Reshaping a minibinder against a chalcone isomerase family protein

The surface this binder covers takes in a stretch of helix, neighbouring strands and nearby loops, with greasy and charged side chains side by side. It belongs to a chalcone isomerase family protein from a Xanthomonadales bacterium. All structures and binding effects here are inferred by computation, not observed.

The target sequence, possibly a single domain: MTRLLLLLTIGSFVPQLEAKLPKTVYVNDKEMKLCTEHTIRYALLVKIAYVGLYKPACDMNQNILEIPEKLIRFNYQVDVKASVFQELAVKYFKKNIDEELYQLYSDELKQFNKSYVDISANDSYDLFHENGKKLSLYKNKKLLGYTEWPDFAANYFKIWFGKTPAVKNLKETFSEV

The starting binder, 64 residues long: MKEEKEKKILKALLEAVKGGNKEKVEELLSALMEVVNDDDDDDDDGDLFMLAIVYYNAVKKVSQ

The two are predicted to dock like this:
């Protein structure tokens, strides 16, 4: 009796859970599964974004910077101007990359960051690291831009998972996934 | 201390936004900026980006 009632109430919530971070996403006909999630909050009060890490399989914990096939979804709960993403990306890329490598990558960083646009609440950005070679930015599954420079694509994730991460708690949650 | 000040100001800000009180929102945003700028903890530069996001959303909400 009691377990049957719990199953009925769980079924009532399914559509709400799918709207934020679905359990599965498809990108380039590849199935990606939600393995880890985190909520970014300001002052522990204001929800900024739900963040999900998607992989082909969730059966192995890895250093996230070494994962060659991953998608990170940022489902925003607030409006964010494109300039905020661009400025954050430049600042934290520079903080996490040796000066010589920063100079090497700086033009590619600027070009890739032009793909950012304004975000409204409930919009999602996807950063898709594909085959260890390509990095693509999507807004709500629409491709905005990409780079095929393998070393740049891999180093771009240091913005969040490098030595000086943009969001400390996010790195802590995703440090081994 | 910093987290308690920010949290108190932020709670008041959220209530002022909900109530549509433009003058109170501006006052509380200024107070929040002062607390963040008075912080000696240099490893939280990410808080400035989150503050900018909160600022933008608060102003936009009460201007509608």

The binder meets the target mainly through its first and third helices. Each variant is built on and compared with the baseline, the best design so far. All swaps are in the binder.

Is predicted binding diminished in the L32Q, G46I, F49L variant? L32 in helix 2 grazes target Y42. In helix 3, G46 makes a backbone hydrogen bond to target Y92, and F49 lies against target E87, L88, K91 and Y92. Yes, it is greatly diminished, and the baseline stays. No reliable pose emerges, so the cause cannot be traced.

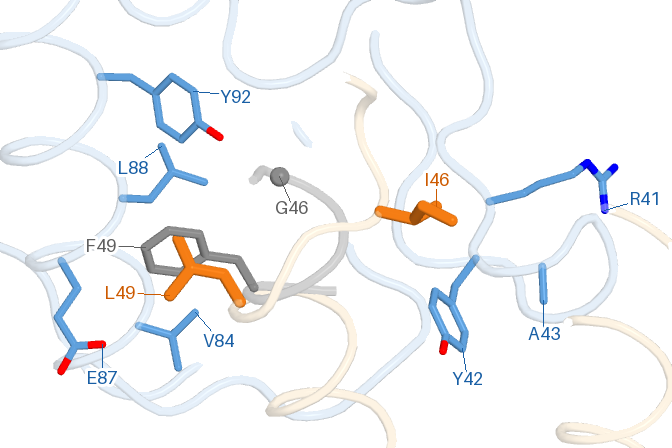
F49L and G46I near target Y42, E87, L88 and Y92, with old side chains gray, new ones orange and target residues blue. Only one of the repeated predictions is pictured each time, with dashes for its possible hydrogen bonds; the discussion ignores those that don't recur across predictions.

Would D42E with G46I be predicted to mature affinity? Loop residue D42 has no lasting target contact, and G46 offers only its backbone bond. Yes, modelled affinity matures, and both swaps carry forward. E42 stays free, while I46 keeps the bond and reaches target A166 and V167. Covering that greasy spot probably helps, though the swaps are not separated.

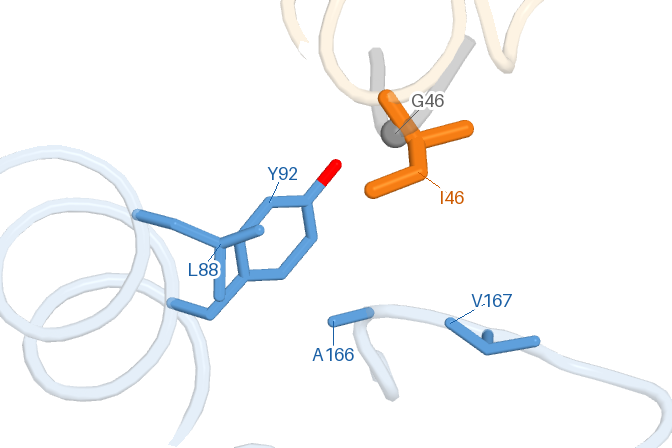
G46I beside target L88, Y92, A166 and V167.

Is the M33K, I46G, F49L variant a stronger binder in the model? M33 in helix 2 makes no steady contact, I46 meets target Y92, A166 and V167, and F49 meets E87, L88 and K91. No, it is predicted to be weaker and is dropped. G46 gives up A166 and V167, L49 loses K91, and binder D45 loses its salt bridge to K91. Thinner packing is a plausible cause.

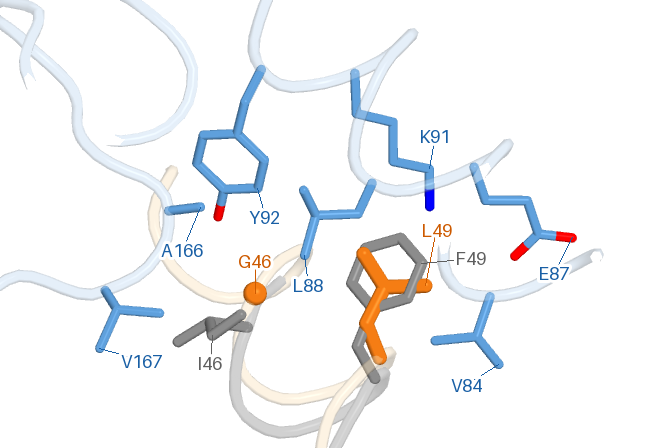
F49L and I46G among target E87, L88, K91, A166 and V167.

Does the E6A, D47F, L51I variant improve predicted binding? E6 in helix 1 rests on target Y42 and hydrogen-bonds to it, while D47 and L51 in helix 3 brush it. No, it is a large regression and is discarded. The model finds no dependable pose. Changing so much around one tyrosine may disturb its seat.

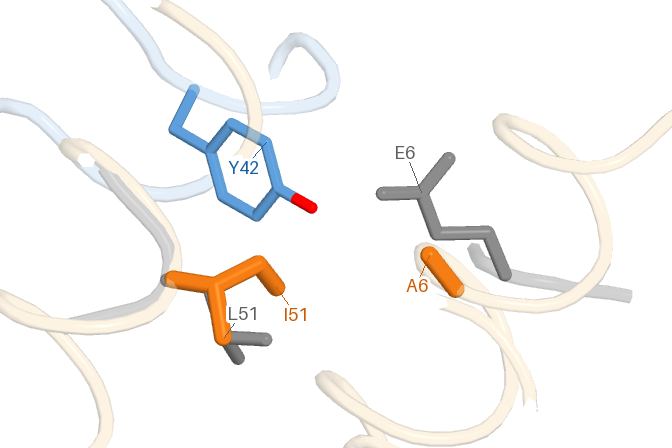
E6A and L51I around target Y42.

What do K7T, K11R and A52R do to computed affinity? K7 and K11 in helix 1 lean on target A43 and L45 respectively, and A52 in helix 3 has no regular partner. It increases, and all three join the baseline. T7 skims A43 and L45, R11 keeps L45, and R52 forms a salt bridge with target E87. That charge pair is the likeliest contributor, but it is not tested alone.

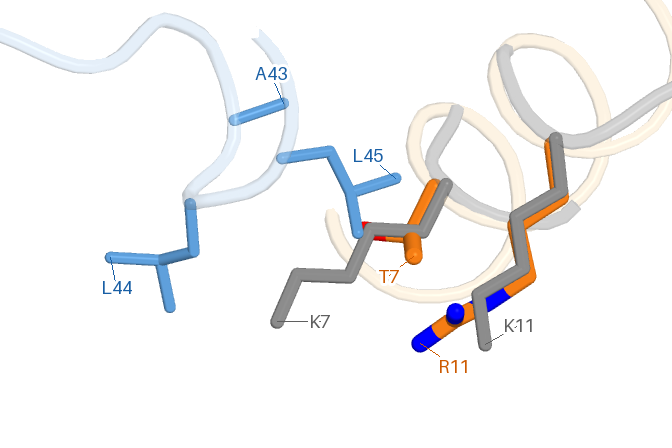
K7T and K11R next to target A43, L44 and L45.

Do L32K, I46A and D47N diminish modelled binding? L32 and D47 lightly touch target Y42, while I46 bonds to Y92 and sits against A166. Yes, sharply, so the baseline stands. K32 leaves Y42, N47 still grazes it, and A46 keeps the backbone bond but loses A166. Binder L10, F49 and L51 gain contacts, so the size of the fall is hard to explain, though the shortened side chain at 46 is a suspect.

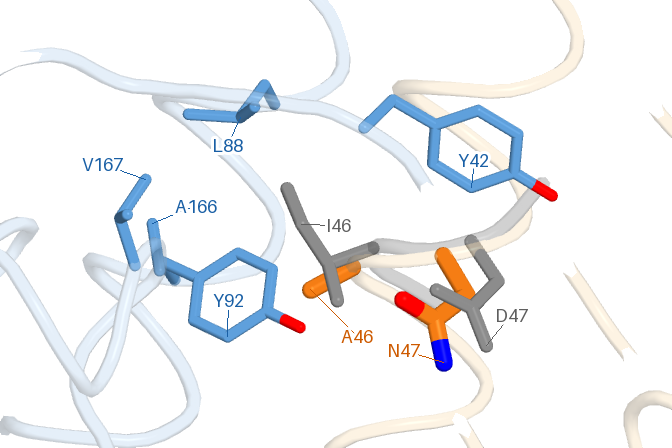
I46A and D47N with target Y42, Y92, A166 and V167.

Would L32Q alone count as affinity-maturing in the model? The leucine only just reaches target Y42. No, predicted affinity erodes, and leucine stays. Q32 hydrogen-bonds to Y42 and binder D47 settles against that ring, so the contacts do not explain the loss.

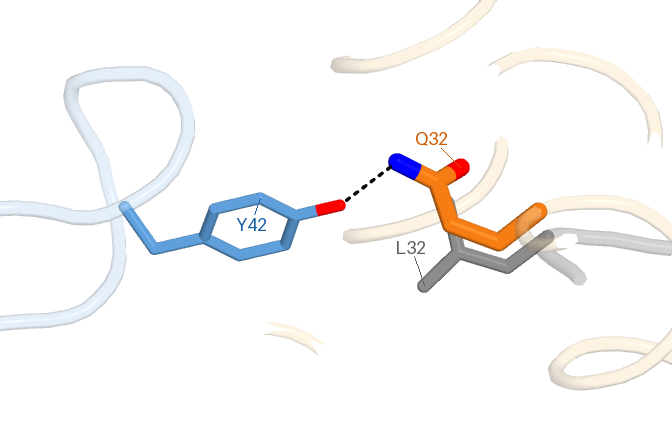
L32Q beside target Y42.

Is the L10I, M50I variant predicted to bind more strongly? L10 in helix 1 covers target Y42, L45 and V46, and M50 in helix 3 covers Y42 and I48. No, it binds about as well in the model and is not kept. I10 adds A43, binder T7 bonds to the A43 backbone and E6 leans on Y42, but I50 loses I48. Gains and losses may cancel.

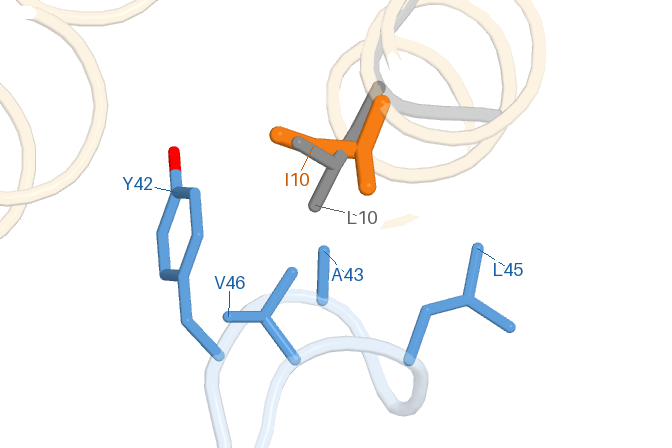
L10I against target Y42, A43, L45 and V46.

Does I53K represent an improvement in computed binding? I53 in helix 3 nestles among target V78, V80 and V84. No, it is a severe regression and is rejected. No convincing pose remains, probably because a charged amine is costly to bury among valines.

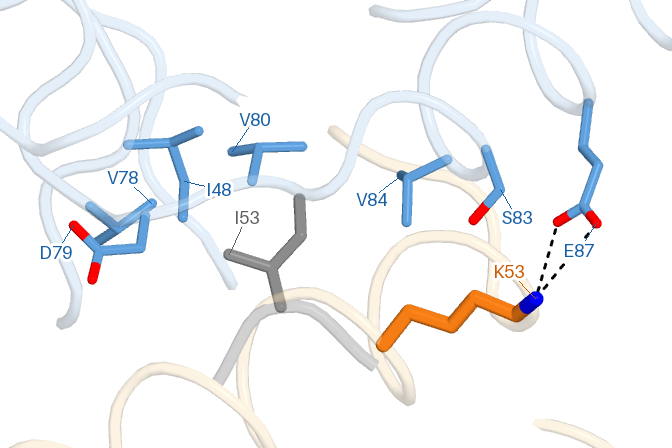
I53K near target V78, V80 and V84.

How does E34D affect predicted affinity? E34 in helix 2 has no steady hold on the target. There is no discernible effect, and the baseline is unchanged. D34 also stays clear, as might be expected when one acid replaces another outside the interface.

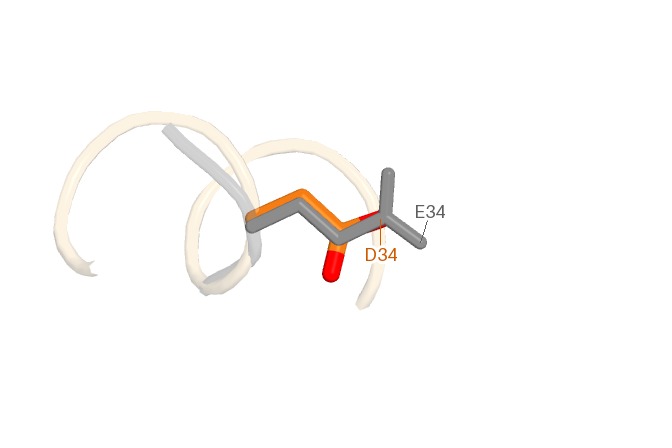
E34D, with no target residue close enough to draw.

Is computed binding diminished by L29Y? L29, also in helix 2, makes no lasting target contact. No, it is enhanced, and Y29 enters the baseline. The tyrosine has no steady contact either, but binder D47 and L51 now press on target Y42, and V54 on V46. The larger ring may act indirectly, adjusting how the binder's helices sit together.

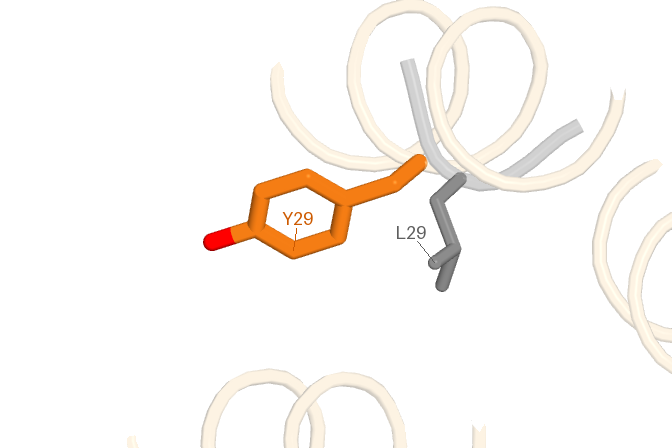
L29Y, with no target residue within drawing range.

With Y29 present, would L32Q be expected to mature affinity? L32 still skims target Y42. No, predicted affinity stays flat, and the swap is left out. Q32 again bonds to Y42, and binder T7 bonds to the A43 backbone. In neither background does the glutamine's hydrogen bond bring a predicted gain.

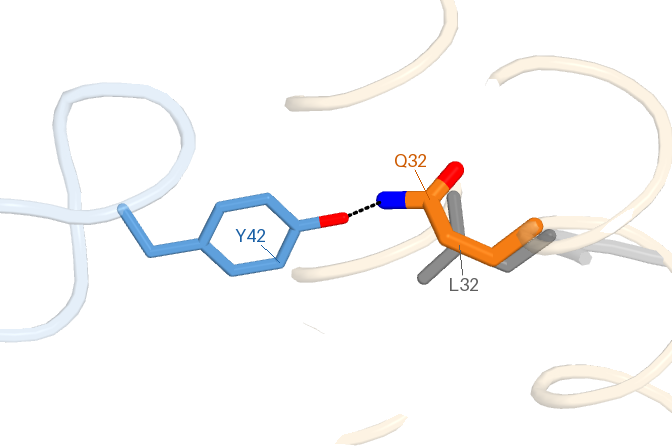
L32Q in the Y29 background, beside target Y42.

Is the V17A, M50L variant a stronger binder by prediction? V17 in helix 1 has no regular contact, and M50 rests on target Y42. No, it comes out about level and is set aside. L50 reaches I40 and I48 as well as Y42, while binder L10 loses V46. Position 50 seems to accept several aliphatic shapes.

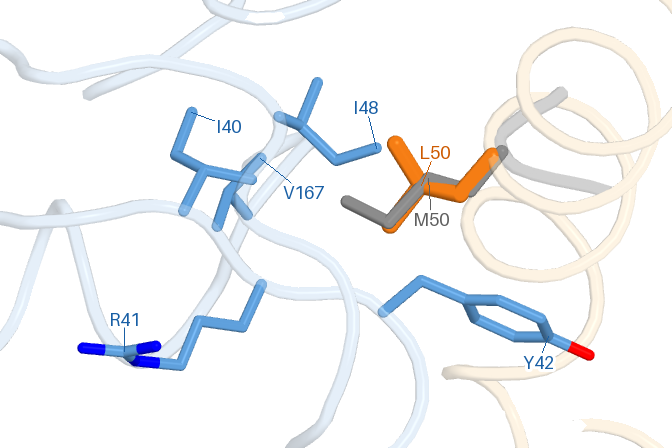
M50L among target I40, Y42, I48 and V167.

Does F49L by itself improve modelled binding? The phenyl ring lies along target E87, L88 and K91. No, predicted binding is neither better nor worse, and F49 remains. L49 meets V84 and L88, and binder D45 and I46 gain packing with Y92, while I46 loses A166 and D47 loses Y42. Leucine appears adequate here, which suggests that the earlier setbacks involving F49L depended on its companion swaps or background.

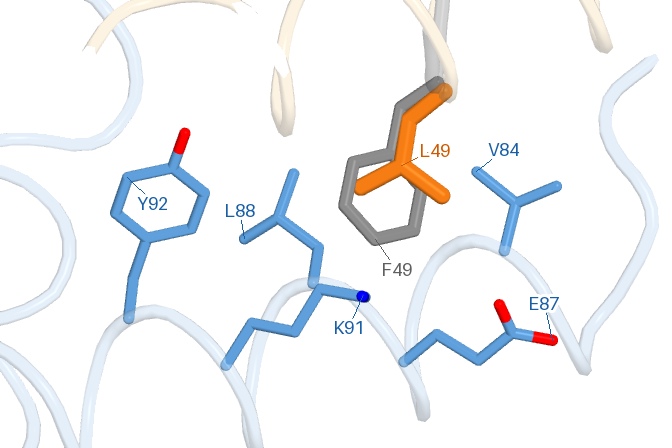
F49L facing target V84, E87, L88 and K91.

What is the effect of I46Q with I53Y on computed affinity? I46 bonds to target Y92 and covers A166 and V167, and I53 sits among V78, V80 and V84. It decreases steeply, and both isoleucines stay. Q46 trades the Y92 bond for bonds to the backbone of P165 and K168, while still touching A166 and V167. Y53 exchanges V78 for I48, and binder V54 loses Y42. Despite added contacts elsewhere, a polar amide and a bulky ring may suit these greasy sites poorly; either could be responsible.

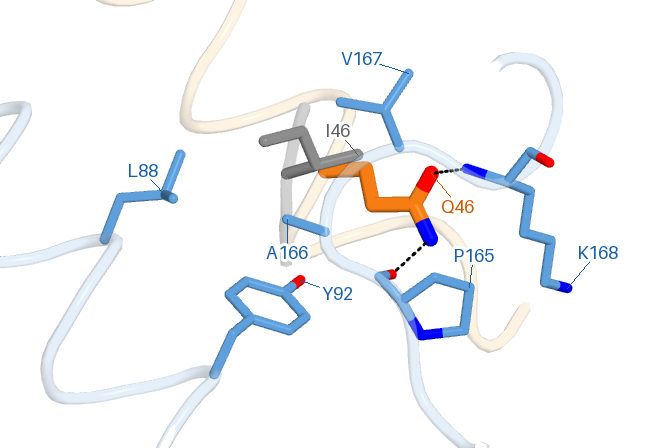
I46Q beside target Y92, P165, A166, V167 and K168.

Is predicted binding diminished in the E6D, D43E, F49Q variant? E6 brushes target Y42, loop residue D43 forms a salt bridge with K168, and F49 meets E87, L88 and K91. Yes, it is diminished, and the variant is dropped. D6 loses touch, E43 keeps the bridge, and Q49 retains only L88. Since leucine is tolerated at 49, lost hydrophobic character may matter more than the lost ring.

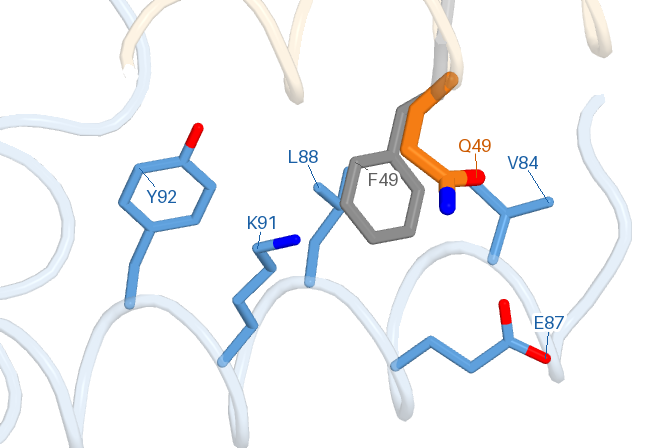
F49Q opposite target E87, L88 and K91.

Would E42H with L51F mature affinity in the model? Binder E42 grazes target K95, and L51 leans on target Y42. No, predicted affinity erodes badly, and neither is kept. H42 and F51 have the same partners as before, leaving the loss unexplained by contacts. Crowding at 51 or removing an acid near K95 are possibilities.

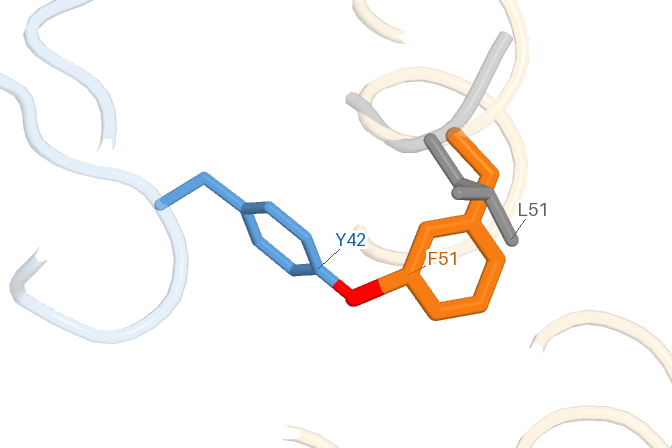
L51F against target Y42.

Is the E3M, E6L, S63N variant predicted to be a stronger binder? In helix 1, E3 just reaches target L44 and E6 just reaches Y42, while S63 in helix 3 has no steady contact. Yes, it is stronger in the model and becomes the baseline. M3 rests on A43, L6 skims Y42 and A43, and N63 stays free. Binder T7 gains a hydrogen bond to the A43 backbone and D47 gains one to Y42, though L10 and V54 lose Y42. Nonpolar side chains may suit this uncharged patch better than glutamates.

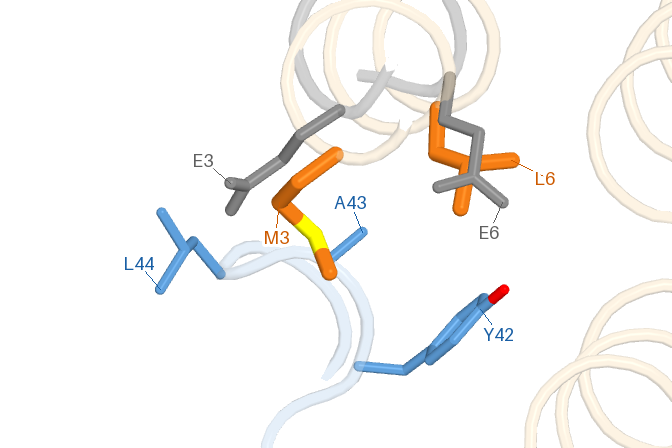
E6L and E3M near target Y42, A43 and L44.

That variant is the best overall, predicted to bind far better than the start and with a confidently modelled interface. It carries E3M, E6L, K7T, K11R, L29Y, D42E, G46I, A52R and S63N.

Its sequence: MKMEKLTKILRALLEAVKGGNKEKVEELYSALMEVVNDDDDEDDDIDLFMLRIVYYNAVKKVNQ

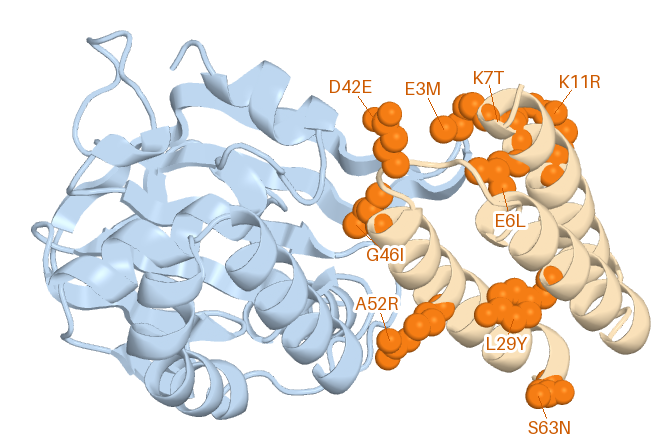
The whole final complex, with the target pale blue, the binder pale orange and side chains that differ from the start as orange spheres.

For this target, the predictions favor a hydrophobic face on helix 3: isoleucine at 53 among target V78, V80 and V84, isoleucine at 46 beside A166 with its backbone bonded to Y92, and phenylalanine or leucine at 49 against L88. Target Y42 is held by an aliphatic residue at binder 50, with L51 and a hydrogen bond from D47. On helix 1, the favored design sets M3, T7, L10 and R11 against target A43, L45 and V46. Polar partners line the rim: binder D45 with target K91 and K95, R52 with E87, and N57 and K60 with D79, although none is tested alone. Tyrosine at 29 is favored without a steady target contact.

The predictions argue most directly against burying lysine at 53. With less certainty, because the swaps come in groups, they disfavor small or polar residues at 46, glutamine at 49, and aromatic rings at 47, 51 or 53. They also give no reason to trade L32 for a glutamine, even one that adds a hydrogen bond.